Fitting a minibinder to the strands of YdeB

YdeB is a putative transcription factor from Bacillus subtilis. The site considered here is a group of beta strands and their adjoining loops, where hydrophobic side chains lie among charged ones.

Target sequence: MFQIGDNIVYPMHGAGIIEAIEEKEFLEEKQQYYVIRMSISNMTVMIPTSKILSSNIRPVTDILALKHIMHIFQHGESDRLLPWKQRYKINTDKIKTGEIQEGAEVVRDLMRMKKEKALNASEKKMLDNAYEFLISELEVIKGITEKQIKSFG

Starting minibinder, 69 residues long: SKLERVRAEIERQLRALREAAARGENVRATLFLFDFDDLDEDDQDEVERLQEEQYDEMRELYREFLRRQ

Backbone model:
Amino acid sequence: MFQIGDNIVYPMHGAGIIEAIEEKEFLEEKQQYYVIRMSISNMTVMIPTSKILSSNIRPVTDILALKHIMHIFQHGESDRLLPWKQRYKINTDKIKTGEIQEGAEVVRDLMRMKKEKALNASEKKMLDNAYEFLISELEVIKGITEKQIKSFG
Amino acid sequence: SKLERVRAEIERQLRALREAAARGENVRATLFLFDFDDLDEDDQDEVERLQEEQYDEMRELYREFLRRQ
Repeated sequence: MFQIGDNIVYPMHGAGIIEAIEEKEFLEEKQQYYVIRMSISNMTVMIPTSKILSSNIRPVTDILALKHIMHIFQHGESDRLLPWKQRYKINTDKIKTGEIQEGAEVVRDLMRMKKEKALNASEKKMLDNAYEFLISELEVIKGITEKQIKSFG
Repeated sequence: SKLERVRAEIERQLRALREAAARGENVRATLFLFDFDDLDEDDQDEVERLQEEQYDEMRELYREFLRRQ
């Protein structure tokens, strides 16, 4: 499915790269694994090749889609102001999708709120995580510029 | 059991990583996402929880290493 050198996104963990495909024995079971180097955690993630489809791992977004995502980030409407617990659940669900657009919307909305009032501790942590995931993917899009990355900041 | 063996392996890896961090060494970890089709649903959920906790701690230890640079 994936090849060595592919940039990927692991939902809730950020962007990484397929470094190798290796046979490994773990708990007396020998399987073939994708070896993925994650960019934001200095971790290597080993995923059985037989389970890659169920893992929700996807290819990194390409440059052609980026213009639309930048527009949504800059000009998209925030949802109605909801009680913080409802907003937190909605944003949590969006981040769990692993979709770049959903994550960008969470970052956009929390940054807009931060300009109006202080975020609570949970919202600060959510923004930091969602931003880190978003930036990790943007940095590996072929053809992206630093100006484009900074437009999310 | 397979659950207890996974738990023991995670703890061993975290202990080694904490010791390396205490020595000021670059912290690098390997997370095995293991296929557990032969575990019941409760044990699969527990393995997933343990691996998420492992990931979070490894990520935090790496951030600490970077701050010390």

All structures here are predictions, and each effect reflects a computed assessment of the interface rather than a measurement.

The binder's short strand pairs with the backbone of target Thr44 and Met46. Its first helix lies by target Phe26 and Leu27, and its second covers target Ser41 and Met43. Each mutant is made from, and compared with, the best design so far: the incumbent.

R63T replaces an arginine in the second helix that forms a salt bridge with target Glu132. Predicted affinity is about the same, so the starting design stays. Thr63 makes no lasting contact with the target, which suggests that the salt bridge contributes little.

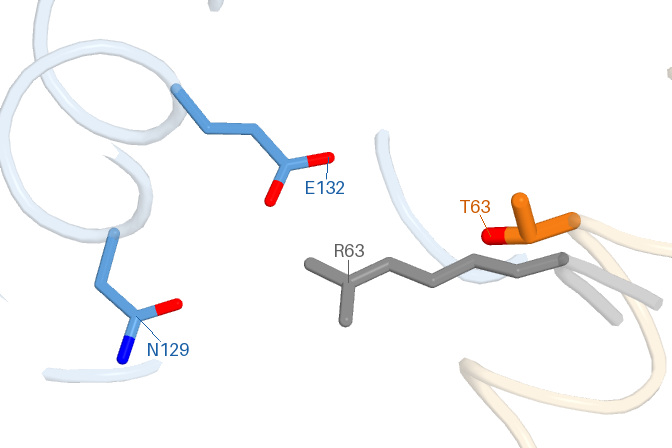
R63T near target Asn129 and Glu132, with the old side chain gray, the new one orange and target residues blue. Each close-up shows one of several predicted models, with close polar atoms joined by dashes; the discussion ignores those that don't recur across predictions.

L33V shortens a leucine just past the binder's strand, where it touches target Tyr10, Val45 and Ile47. The substitution is predicted to strengthen binding, and this mutant becomes the incumbent. Val33 keeps the backbone hydrogen bond to target Met46 and rests against Ile47, Pro48 and Lys51. Valine favors an extended backbone and may help seat the strand in this design, even though binder Asp35 and Asp37 lose their salt bridges to target Lys51.

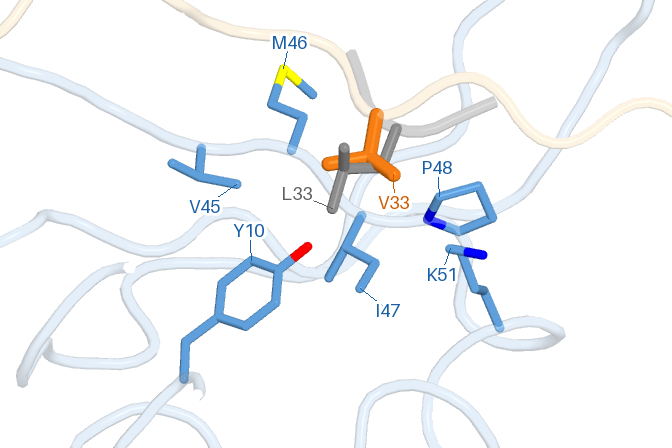
L33V with target Tyr10, Val45, Met46, Ile47, Pro48 and Lys51.

In the second helix, R59L removes a salt bridge to target Glu132, a hydrogen bond to Asn129 and contact with Phe133. The predicted effect is neutral, and Arg59 stays. Leucine only grazes target Ile40, Ser41 and Met43, so the arginine's polar contacts appear dispensable.

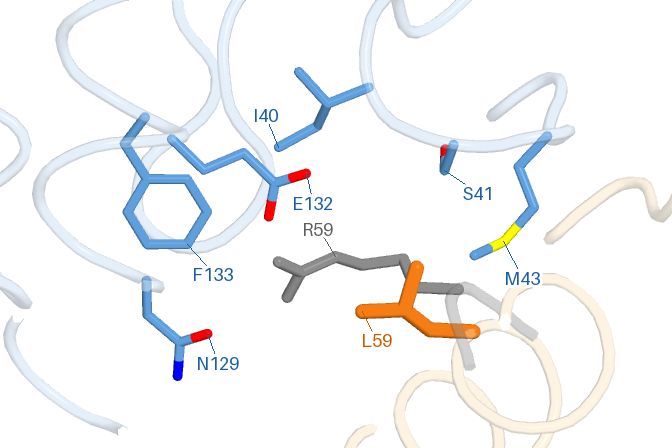
R59L with target Ile40, Ser41, Met43, Asn129, Glu132 and Phe133.

N26D+R28Q+F32Y+M58L alters two loop residues that contact target Asn42, a strand phenylalanine lying against target Lys24, Tyr33 and Met46, and a helix methionine touching target Met43. The mutant underperforms in silico and is dropped. Binder Asp26 keeps its hydrogen bond and Leu58 adds target Ser41, but Gln28 hardly reaches target Asn42. Binder Tyr32 exchanges target Lys24 for Phe26. A looser loop or the added hydroxyl could be responsible, but their effects cannot be separated.

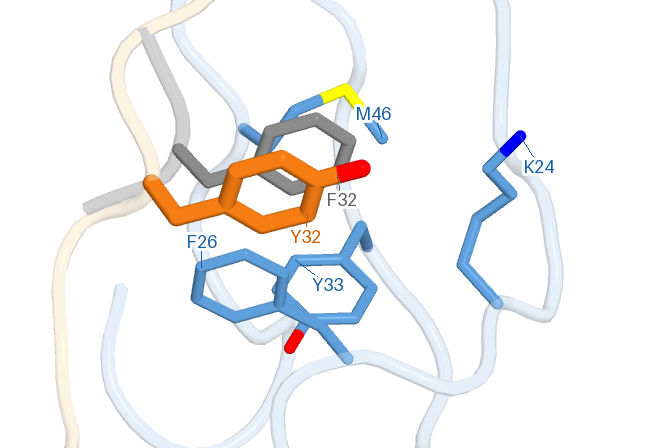
F32Y with target Lys24, Phe26, Tyr33 and Met46.

K2H+R5L+F32E+F36Y changes the same strand phenylalanine, two first-helix residues that form salt bridges with target Glu29 and Glu28, and a loop phenylalanine beside target Leu27 and Glu29. This is probably a poorer predicted binder, and the incumbent stands. Binder His2, Leu5 and Tyr36 all touch target Leu27, while Glu32 forms a salt bridge with target Lys24 and a hydrogen bond with Tyr33. Those gains may not repay the loss of both helix salt bridges and of hydrophobic contact with target Met46.

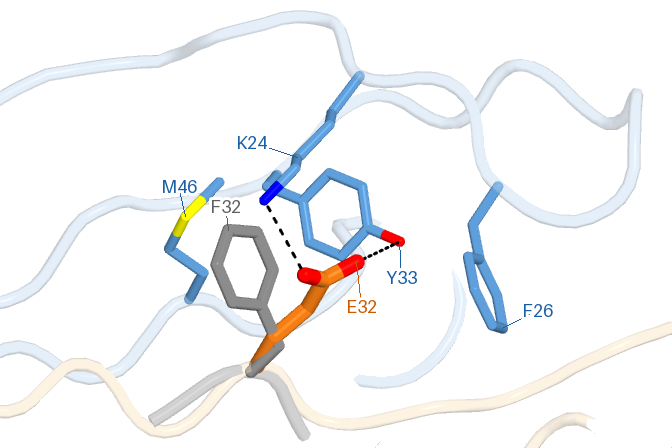
F32E with target Lys24, Phe26, Tyr33 and Met46.

R5F+R28E+L31E+R63K replaces arginines that contact target Glu28, Asn42 and Glu132, respectively, and a strand leucine resting on target Val45. Predicted affinity decreases, and none of the substitutions is kept. Binder Phe5 meets target Phe26 and Leu27, Lys63 preserves its salt bridge, and binder Glu28 only brushes target Asn42. Binder Glu31 retains the backbone pairing but loses target Val45. A charge at this hydrophobic spot is a plausible cost, though it is not tested alone.

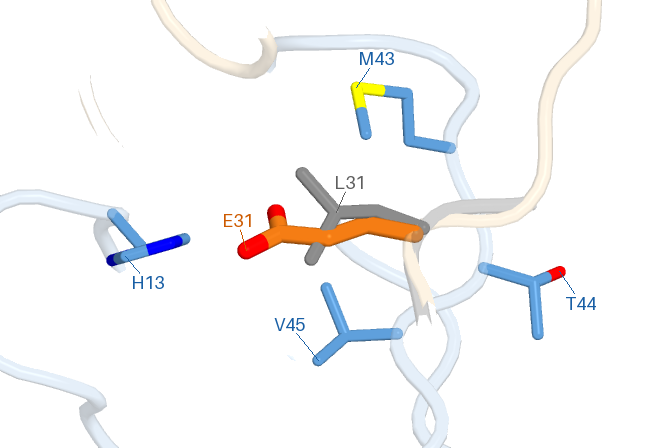
L31E with target His13, Met43, Thr44 and Val45.

F32V changes only the strand phenylalanine that lies against target Lys24, Tyr33 and Met46. Predicted affinity increases greatly, making this the new incumbent. Val32 sits against target Phe26 and Met46. Compact, hydrophobic and branched close to the backbone, valine may fit the paired strands better than an aromatic ring does. The contacts alone do not explain the size of the gain.

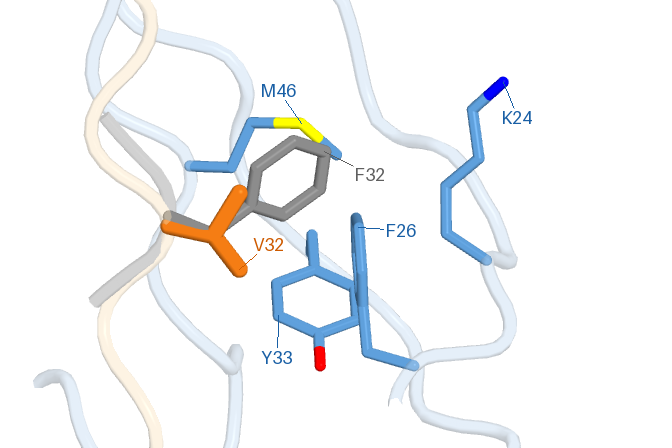
F32V with target Lys24, Phe26, Tyr33 and Met46.

Next comes V6I+A29P+L31F+R59A. Binder Val6 touches target Leu27, Ala29 makes backbone hydrogen bonds to target Asn42 and Thr44, Leu31 meets target Val45, and Arg59 reaches target Glu132 and its neighbors. The mutant slightly outperforms the incumbent in silico, and all four substitutions carry forward. Ile6 and Phe31 keep their predecessors' partners, Pro29 keeps the bond to target Thr44, and both Pro29 and Ala59 touch target Met43. Proline has no backbone NH to offer target Asn42, but binder Arg28 now hydrogen bonds to that residue. A stiffer entry to the strand may help, although no single substitution can take the credit.

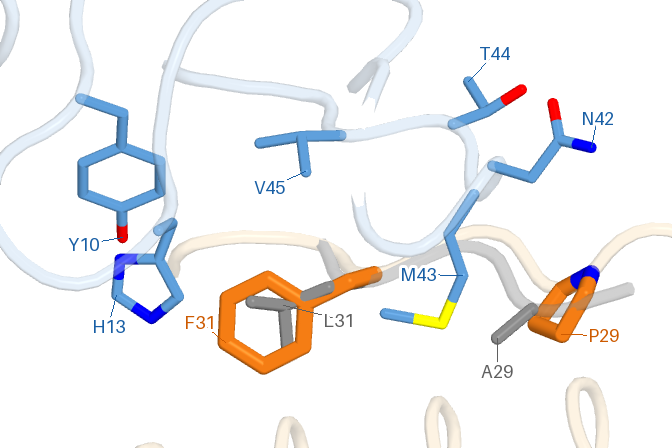
L31F and A29P with target Tyr10, His13, Asn42, Met43, Thr44 and Val45.

A21F enlarges a first-helix alanine that has no stable partner on the target. Predicted affinity hardly moves, and alanine stays. The phenylalanine finds no stable partner either, presumably because this position lies outside the interface.

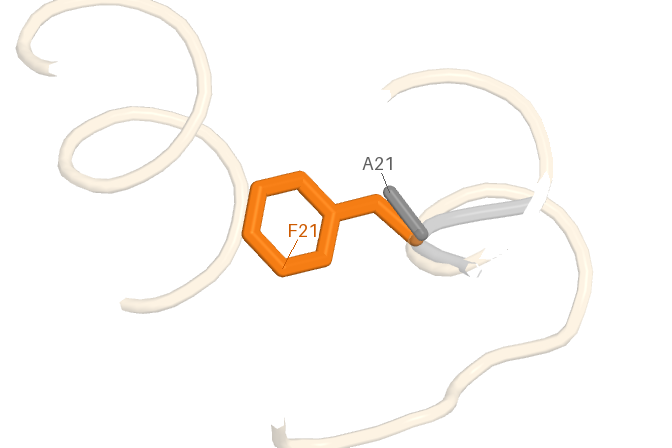
A21F, with no target residue close enough to draw.

V33L restores leucine where binder Val33 touches target Ile47, Pro48 and Lys51. The mutant is neither a better nor a poorer predicted binder, so valine remains. Leucine now makes the same contacts as valine, unlike in the starting design. Valine's earlier advantage therefore seems to depend on the surrounding residues, which have since changed.

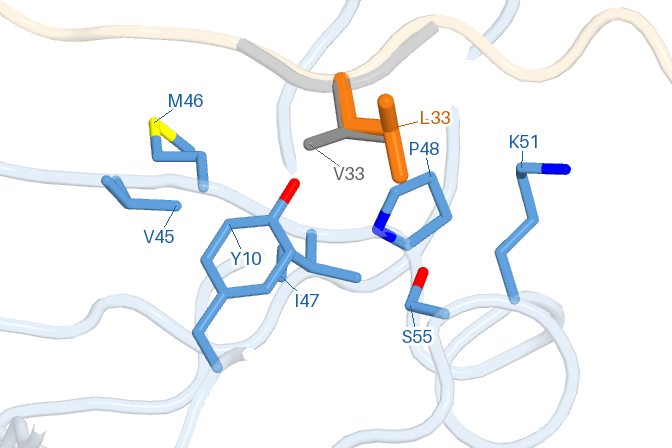
V33L with target Tyr10, Val45, Met46, Ile47, Pro48 and Lys51.

R28I replaces the loop arginine that hydrogen bonds to target Asn42 and leans on Met43 and Arg37, despite the latter's matching charge. It is predicted to weaken binding severely and is set aside. The binder adopts a different pose, with Ile28 beside target Gln31, Pro48 and Lys51. Isoleucine's side chain cannot form hydrogen bonds, so the shift suggests that arginine's polar contacts help hold this design in place.

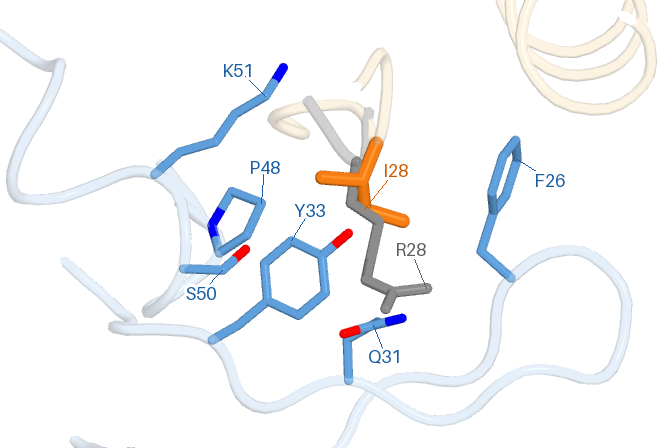
R28I, with the old binder laid onto the new pose, near target Gln31, Pro48 and Lys51.

F34Y adds a hydroxyl to a binder loop ring that touches target Leu27. The mutant performs on a par with the incumbent in silico and is not kept. Tyr34 makes the same contact, and its hydroxyl apparently adds nothing useful.

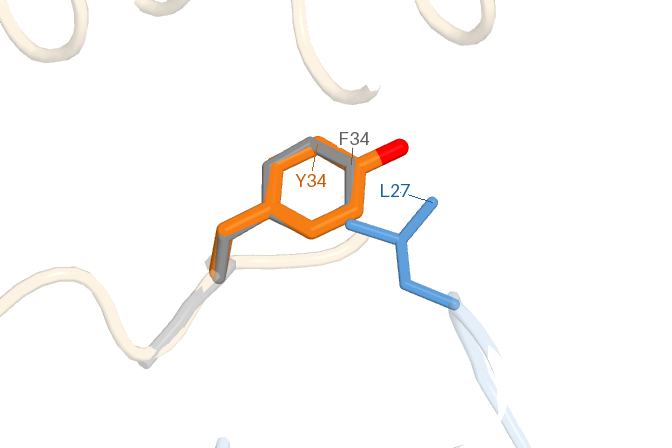
F34Y beside target Leu27.

R5L+R28Q+V33Q+Y62Q alters binder Arg5, which skims target Leu27; Arg28 and Tyr62, which both contact target Asn42; and Val33, which sits against target Ile47, Pro48 and Lys51. The predicted effect is strongly negative, and the incumbent holds. The binder docks differently: Leu5 moves to target Ser41, Gln28 to target Ser50 and Lys51, and Gln62 to target Phe26 and Leu27. The backbone of binder Gln33 pairs with target Thr44 instead of Met46. Losing Arg28 may contribute, as R28I suggests, but so may the other substitutions.

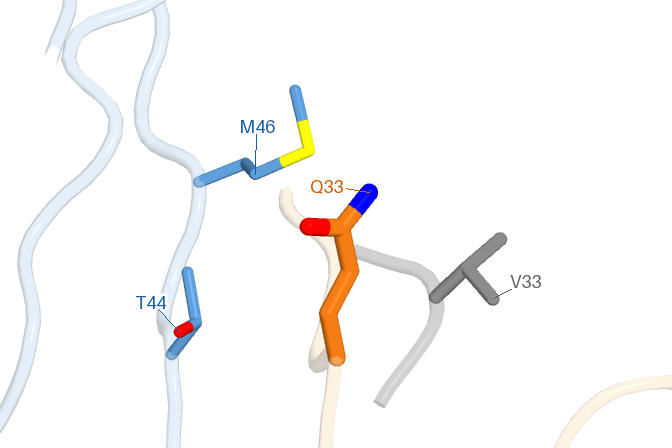
V33Q, with the old binder laid onto the new pose, near target Thr44 and Met46.

T30Q lengthens a strand threonine that touches target Thr44 and Met46. Predicted binding is essentially unchanged, and threonine stays. Gln30 keeps only the Thr44 contact, implying some tolerance at this position.

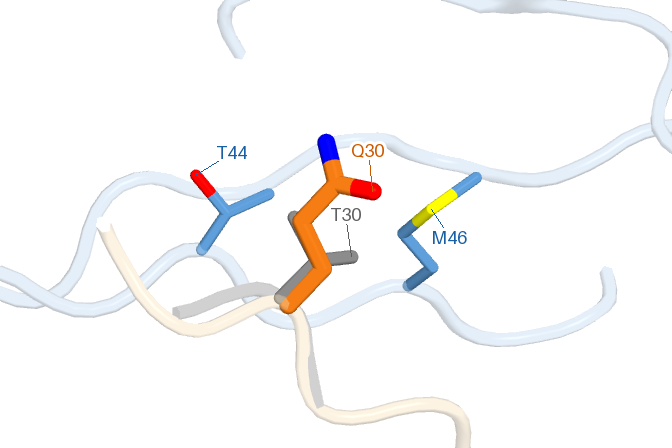
T30Q with target Thr44 and Met46.

A59L enlarges the second-helix alanine next to target Met43. The predicted effect is negligible, so alanine is retained. Leucine reaches target Ser41 as well as Met43, but as with R59L, the side chain here seems to matter little.

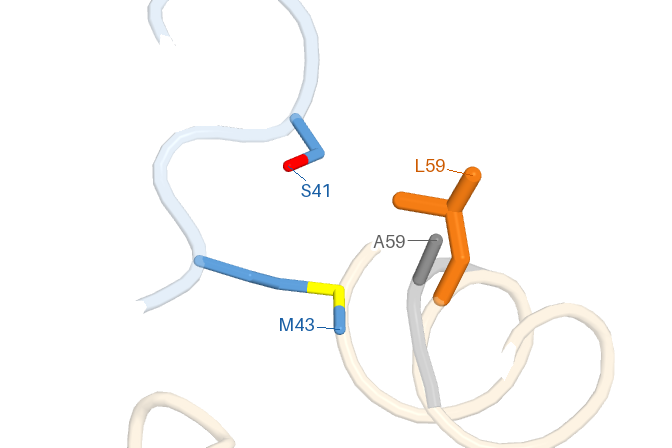
A59L with target Ser41 and Met43.

The best design overall is V6I+A29P+L31F+F32V+L33V+R59A, a far better predicted binder than the starting design.

Final sequence: SKLERIRAEIERQLRALREAAARGENVRPTFVVFDFDDLDEDDQDEVERLQEEQYDEMAELYREFLRRQ

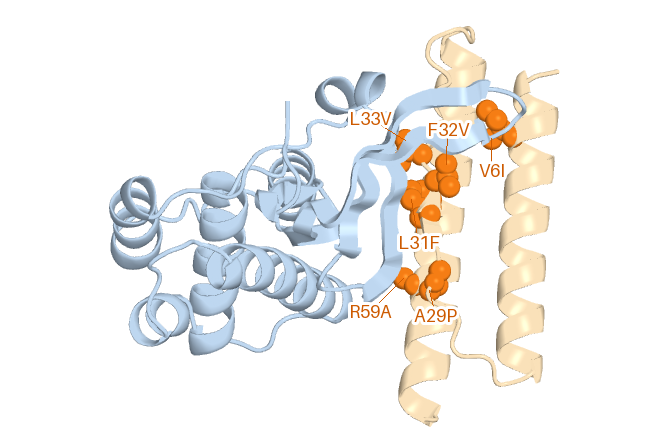
The final complex, with the target pale blue, the binder pale orange and side chains that differ from the start as orange spheres.

The predictions favor a binder whose residues 29 to 33 pair with the backbone of target Thr44 and Met46. The clearest side-chain preference is for compact, hydrophobic valine at binder position 32, against target Phe26 and Met46. Position 31 accepts leucine or phenylalanine over target Val45. At 33, valine suits target Ile47 and Pro48, although leucine does about as well in the final design. The preceding loop favors Arg28, which hydrogen bonds to target Asn42, and accommodates Pro29. Binder Tyr55 and Met58 cover target Met43, but their importance is not tested in isolation.

The predictions argue most strongly against replacing binder Arg28, since every mutant lacking it underperforms. They also caution against charged or polar side chains at binder positions 31 to 33, though that evidence comes only from combined substitutions. Salt bridges to target Glu132, and extra bulk at binder positions 21, 30, 34 and 59, offer little predicted benefit.